Side-chain changes in a minibinder against a PaaI family thioesterase

The target is a PaaI family thioesterase from Pseudomonadota.

Target sequence: MDTTQAIPAGFKPHTRKSGLTDPWEPIYAASIESTFCLGLLADAPHVNSRGFVHGGLLSALADNAMGLSCARQLDNIGGLVTVSMTIDFLGTAHVGHWVEVRATPSRVGKSLCFADATIYSNDQLCATAKAVFKVQPLK

Starting binder sequence: SRKLTKEEFKQEKLNQALASLKFAGDDPDEDDLKYMIKQVADQIGKQRSILEDPSDEVVEAVQEEVAEELAKVVEEILKKQAQ

This is the structural model for those sequences.
Amino acid sequence: MDTTQAIPAGFKPHTRKSGLTDPWEPIYAASIESTFCLGLLADAPHVNSRGFVHGGLLSALADNAMGLSCARQLDNIGGLVTVSMTIDFLGTAHVGHWVEVRATPSRVGKSLCFADATIYSNDQLCATAKAVFKVQPLK
Amino acid sequence: SRKLTKEEFKQEKLNQALASLKFAGDDPDEDDLKYMIKQVADQIGKQRSILEDPSDEVVEAVQEEVAEELAKVVEEILKKQAQ
């Protein structure tokens, strides 16, 4: 079995320095229309003490994907700051699965951005999320 | 732990929404603020299991009452922005 078979077509390495997410690499990204996706092959670094993909990891990937989905539609901003985020866990995510976050902006305003995300473990929906971001101006 | 009455649930969701509005700052325009109120209503619906009476009638009443209170706060924000 070769590992490229588990990574969906259109996903490319997503390399972004972060003290939190660097240990989770390789992380992959893709975009289709307004949807921005982050994904990874779940493995030992990604699990909680029970052996399932950590809910905090899923939350951080969802926050990043939702923020990036909004940022892609904006020019000349200093960044986005999370104002509010909710996540509903609907199932578990598993080692050996392709874990994918799909994030779509619901509103990209001048000061606030809003997005939704769905999270899959292979083909199984395991979480949904919503977030609000504050647009930071360039310094 | 016990479930919440309508009034306890309403006040809790209002307090949470007001805190989020404060953190969002004073830059958002009317359309941003209206959209934020809509998202609060969606969240209230998702959290109905906390209510003693999670009926559609109670959930919808809480959604309407919280949105009405938030609209008053938004109106004051917009008035101050216009000064």

The structures and binding effects described here, however plausible, are computed rather than measured.

The first step, A24T/D42E, leaves the modelled interface about as good as the starting one. In the binder's first helix, Thr24 keeps alanine's contact with target Leu112, reaches target Val83 and hydrogen-bonds through its backbone to target Lys134. In the second helix, Glu42 gains a salt bridge to target Lys130. These extra contacts bring no net benefit, and neither mutation is kept.

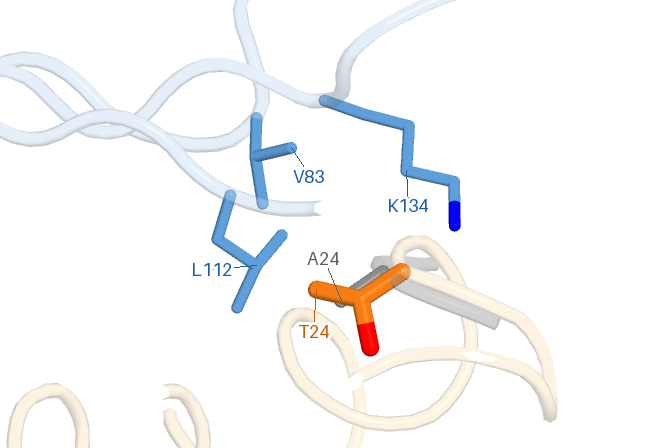
A24T, with the old side chain in gray, the new one in orange, and target Val83, Leu112 and Lys134 in blue. Each close-up shows one of several predicted models, with close polar atoms joined by dashes; only those that persist from model to model count as bonds in the text.

With D29W, in the binder's loop between these helices, the modelled interface again holds level. A salt bridge to target Arg107 gives way to packing against target Lys110 and Ser111, while binder Pro28 loses its contacts. Gains and losses may cancel, and the starting design stays.

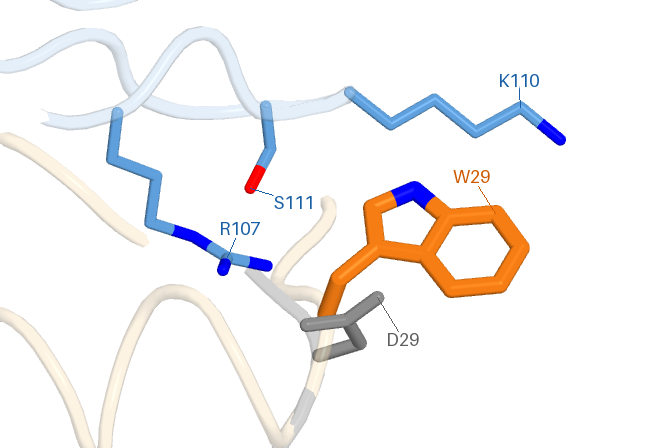
D29W beside target Arg107, Lys110 and Ser111.

Q39L, in the second helix, makes little difference to the modelled interface. Leucine rests against target Phe114 just as glutamine does, so greater hydrophobicity alone seems to offer little here. The mutation is dropped.

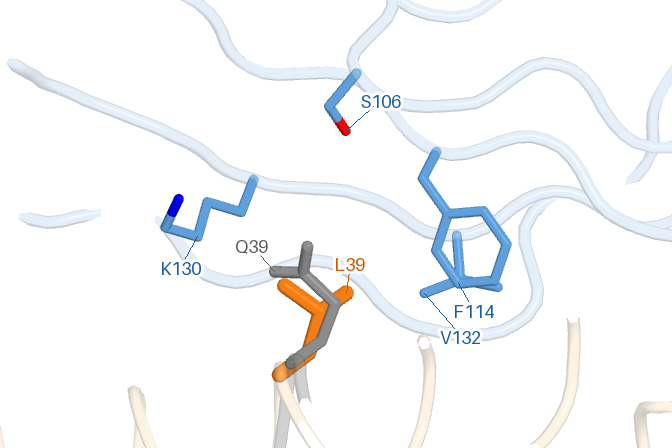
Q39L with target Ser106, Phe114, Lys130 and Val132.

One helical turn earlier, Y35S also leaves the modelled interface essentially unchanged. Binder Tyr35 hydrogen-bonds to target Ser106 and lies against target Arg107 and Phe114, whereas serine keeps only the Phe114 contact. Tyrosine stays, though it apparently contributes less than its contacts suggest.

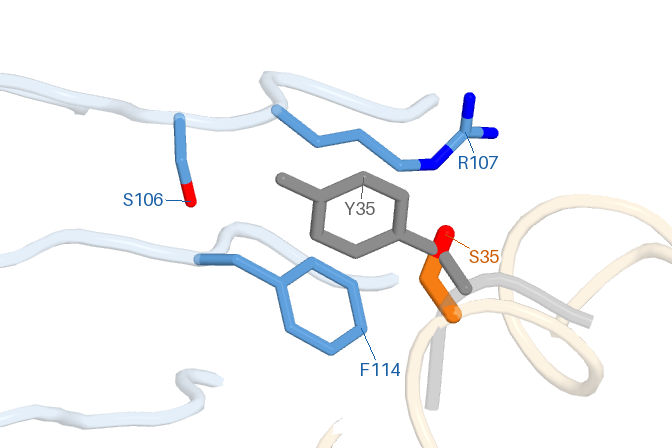
Y35S near target Ser106, Arg107 and Phe114.

Under F23P/D27N/D29P/M36V, the modelled interface deteriorates sharply. The variant cannot be placed reliably on the target and is discarded. Beforehand, binder Phe23 covers target Val81 and Val83, binder Asp27 and Asp29 engage target Ser111 and Arg107 respectively, and binder Met36 meets target Phe114. Proline lacks a backbone amide hydrogen and may disrupt the first helix, but no single mutation can be blamed.

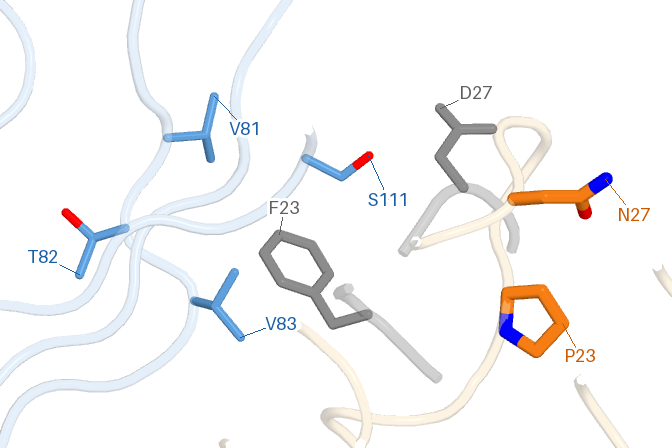
F23P and D27N overlaid on the earlier design's pose, near target Val81, Val83 and Ser111.

The next step is D32Q/Y35F/D42L/K46L, and the modelled interface deteriorates severely, leaving no dependable bound arrangement. These second-helix mutations remove the charges that pair binder Asp32 with target Arg107 and binder Lys46 with target Asp88, along with the hydroxyl of binder Tyr35. Losing these polar groups together may leave the helix poorly anchored. None is kept.

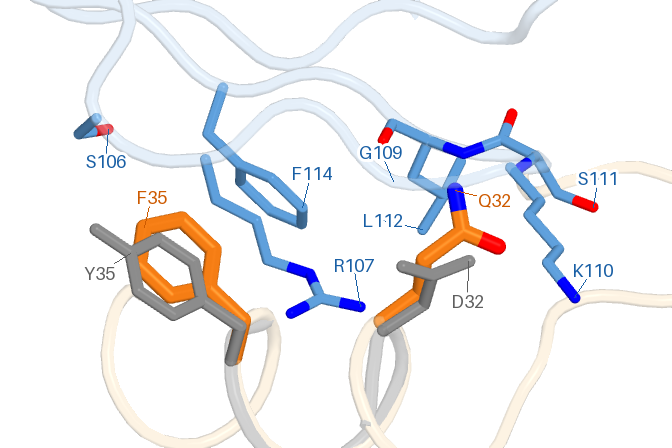
D32Q and Y35F superimposed on the earlier design's pose, with target Ser106, Arg107, Ser111 and Phe114.

With A24I, the modelled interface improves greatly. Alanine packs only against target Leu112, while isoleucine spans both Leu112 and Val83. Nearby contacts rearrange: binder Asp29 takes over from Asp27 in bonding to target Ser111, and binder Asp32 gains a hydrogen bond to the backbone of target Lys110. Threonine reaches the same hydrophobic pair without benefit, so the likely advantage is a larger, wholly nonpolar side chain. This becomes the best design so far.

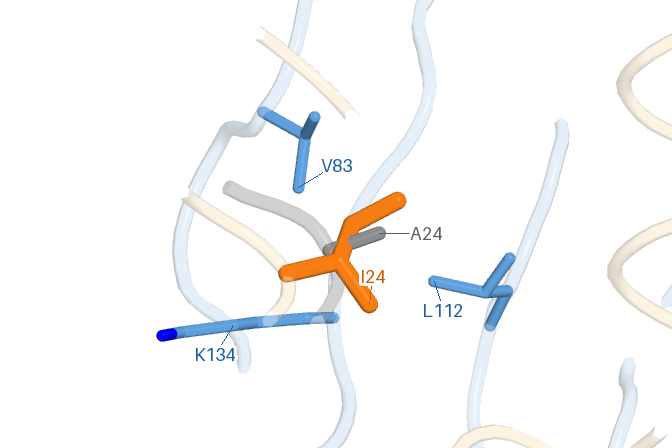
A24I against target Val83, Leu112 and Lys134.

Adding S20Y/D31Q/M36Y/Q39M to that design makes the modelled interface deteriorate steeply. Binder Tyr20 settles against target Val83 and Ser84, and binder Met39 reaches target Val132 but gives up glutamine's hydrogen bond to target Lys130. The new backbone hydrogen bonds to target Lys110 and Ser111 disappear. Added bulk may shift the binder away from that target loop, and the set is rejected.

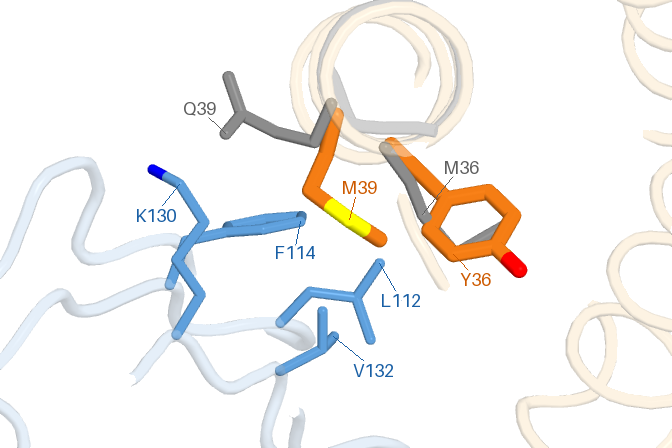
Q39M and M36Y among target Leu112, Phe114, Lys130 and Val132.

P28A/Q39Y follows, and the modelled interface improves. Binder Tyr39 gives up the hydrogen bond to target Lys130 but covers target Val132 as well as Phe114, and binder Met36 now reaches Val132 too. In the binder's loop, Ala28 only grazes target Ser111, as proline does. Broader packing by the aromatic ring is a plausible cause, although the mutations are not tested separately. Both are carried forward.

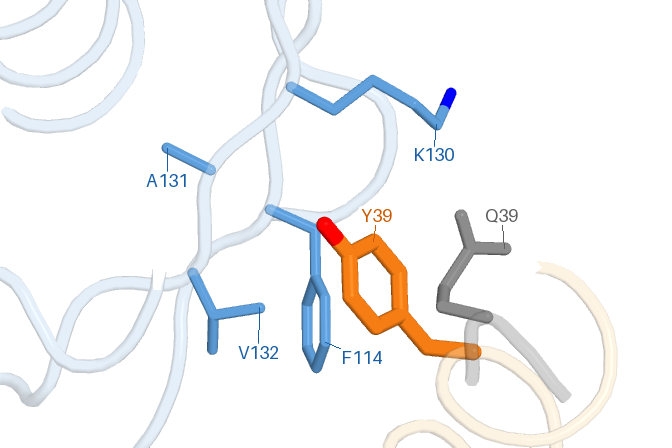
Q39Y with target Phe114, Lys130, Ala131 and Val132.

After M36F, the modelled interface is much the same. Phenylalanine in this second-helix position retains target Phe114 but loses methionine's contact with target Val132. Contact between the rings may make up the difference, and the best design so far is unchanged.

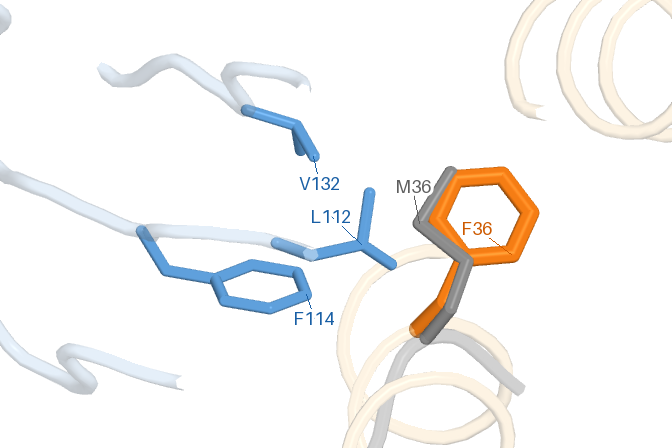
M36F beside target Leu112, Phe114 and Val132.

Y35H likewise has no appreciable effect on the modelled interface. In this background, binder Tyr35 no longer hydrogen-bonds to target Ser106, and histidine's smaller ring reproduces its packing against target Arg107 and Phe114. Tyrosine is retained.

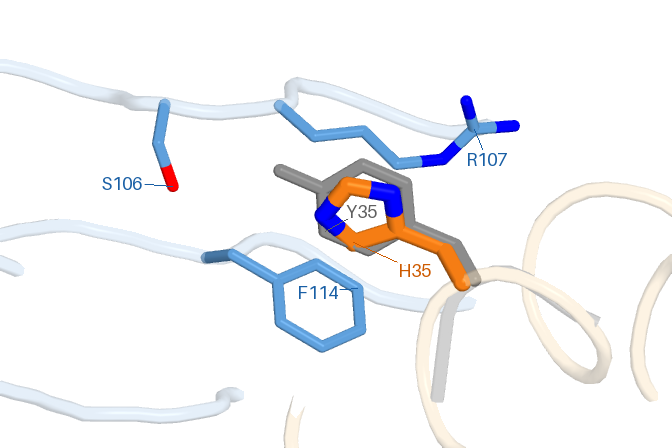
Y35H alongside target Ser106, Arg107 and Phe114.

With F23L/A28Q/D31E/K46D, the modelled interface deteriorates. Some changes look attractive: binder Asp46 turns a like-charge encounter with target Lys130 into a salt bridge, and binder Gln28 hydrogen-bonds to target Ser111. However, binder Leu23 loses phenylalanine's contact with target Val81 and its backbone hydrogen bond to target Lys134. These losses may contribute, but the contacts do not settle the cause. The variant is set aside.

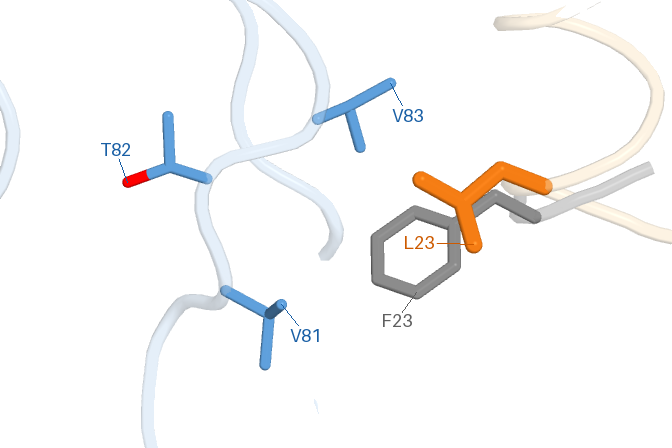
F23L near target Val81, Thr82 and Val83.

D31Q/Y35L, early in the second helix, also makes the modelled interface deteriorate. Binder Leu35 still meets target Arg107 and Phe114, and binder Gln31 packs against Arg107, which aspartate only brushes. The contacts do not explain the decline, and since serine is tolerated at binder position 35 in the starting design, losing the ring is not a sufficient explanation either. Neither mutation is kept.

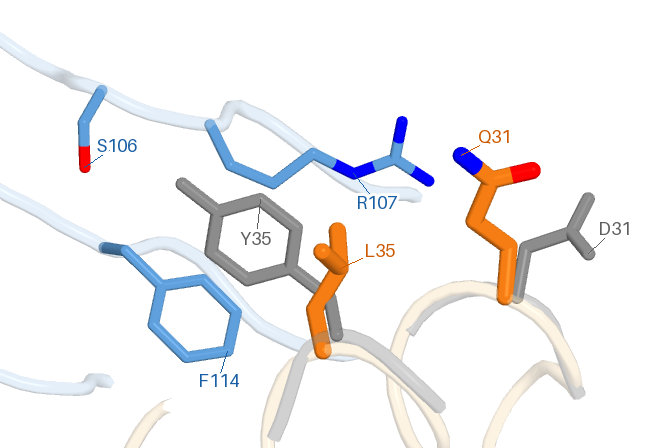
Y35L and D31Q with target Ser106, Arg107 and Phe114.

The next step combines M36F/Q43V/K46T/I50Q along the second helix, and the modelled interface improves. Binder Val43 packs against target Thr86, which glutamine hardly reaches in the preceding design. Binder Thr46 rests on target Lys130, replacing a lysine whose positive charge sits close to it. Binder Phe36 stays on target Phe114, and binder Gln50 makes no lasting contact. Because M36F alone is neutral, the gain plausibly involves the new packing and relief of charge repulsion. Binder Tyr35 also regains its hydrogen bonds to target Ser106. All four mutations enter the best design so far.

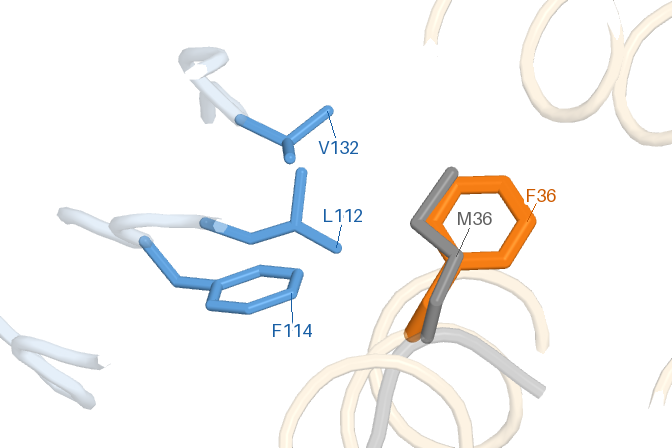
M36F shown with target Leu112, Phe114 and Val132.

D31W/F36I/Y39V/T46W causes the modelled interface to deteriorate drastically, and no trustworthy placement emerges. The binder's rings at positions 36 and 39, both lying on target Phe114, become smaller beta-branched residues, which pack differently and are less suited to helices. Meanwhile, bulky tryptophans occupy positions that face target Arg107 and Lys130. Lost packing and crowding are both possible, and the set is discarded.

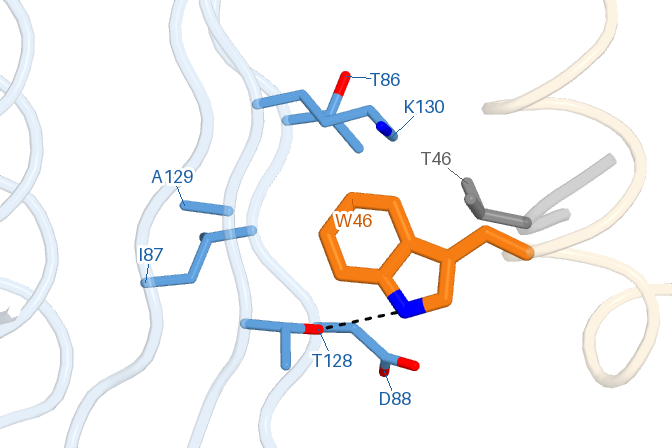
T46W overlaid on the earlier design's pose, near target Thr86, Asp88 and Lys130.

With I24V/D31R/L33V/D42H, the modelled interface again deteriorates sharply. Binder Val24, one carbon smaller than isoleucine, keeps target Leu112 but loses Val83. Binder Arg31 brings a positive charge next to target Arg107, and binder Val33 loses leucine's faint contact with target Leu112. A new hydrogen bond from binder His42 to target Thr86 does not rescue the variant. Poorer packing and repulsion are reasonable suspects, and nothing is carried forward.

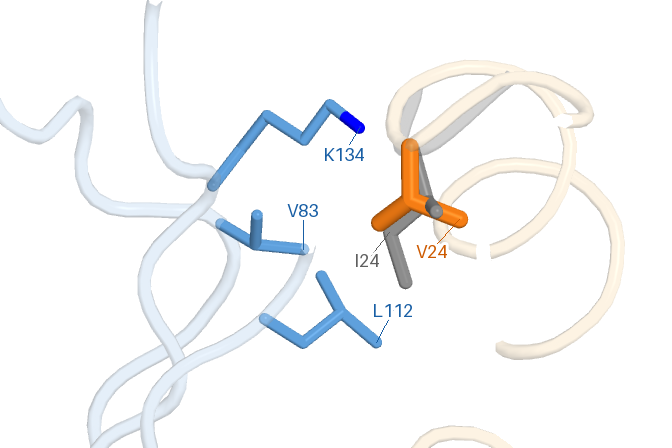
I24V beside target Val83, Leu112 and Lys134.

F23I leaves the modelled interface about where it is. In the first helix, isoleucine gives up target Val81 but keeps target Val83 and the backbone hydrogen bond to target Lys134. The Val81 contact therefore seems dispensable, which cautions against blaming its loss for the decline of the variant containing F23L. Phenylalanine stays.

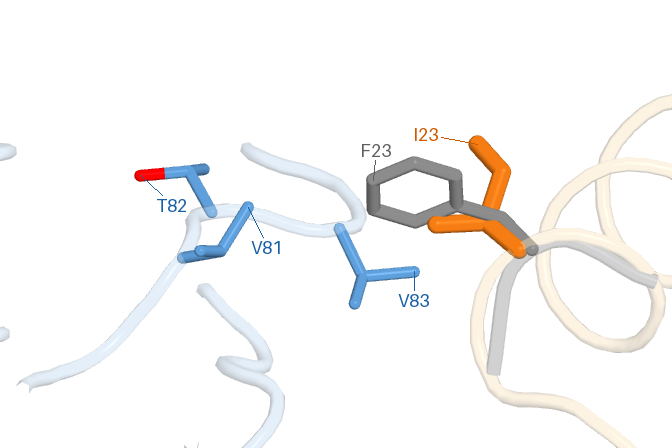
F23I with target Val81, Thr82 and Val83.

The best design overall carries A24I/P28A/M36F/Q39Y/Q43V/K46T/I50Q, and its modelled interface is confidently predicted and greatly improved over the start.

Final binder sequence: SRKLTKEEFKQEKLNQALASLKFIGDDADEDDLKYFIKYVADVIGTQRSQLEDPSDEVVEAVQEEVAEELAKVVEEILKKQAQ

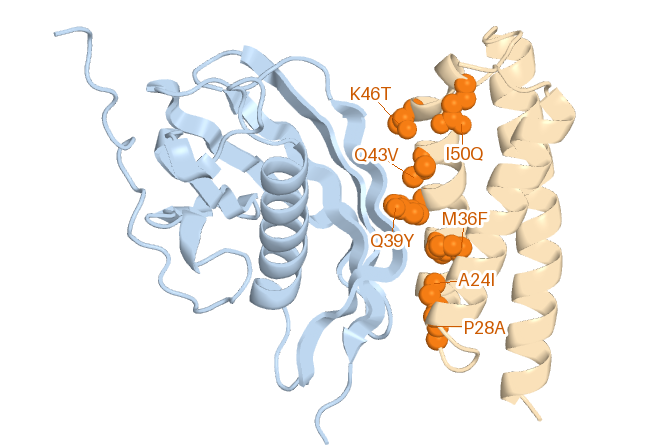
The whole final complex, with the target in pale blue, the binder in pale orange and side chains that differ from the start as orange spheres.

Against this target, the predictions favor nonpolar coverage of the strands, combined with polar anchoring at the adjoining loop. The clearest preference is isoleucine at binder position 24, spanning target Val83 and Leu112, next to phenylalanine or isoleucine at 23. Target Phe114 accepts methionine or phenylalanine at binder position 36. With support only from combined mutations, the predictions also favor tyrosine at binder position 39 reaching target Val132, valine at 43 against target Thr86, and an uncharged threonine at 46 beside target Lys130.

On the polar side, the favored design keeps binder Asp32 paired with target Arg107 and bonded to the target backbone from Lys110 to Leu112. Binder position 29 contributes through its backbone, and binder Tyr35 bonds to target Ser106, although serine and histidine are tolerated there. The combinations that fare badly suggest avoiding proline in the first helix, wholesale removal of polar anchors, positive charge beside target Arg107, smaller side chains at binder positions 24 and 39, and several bulky additions at once.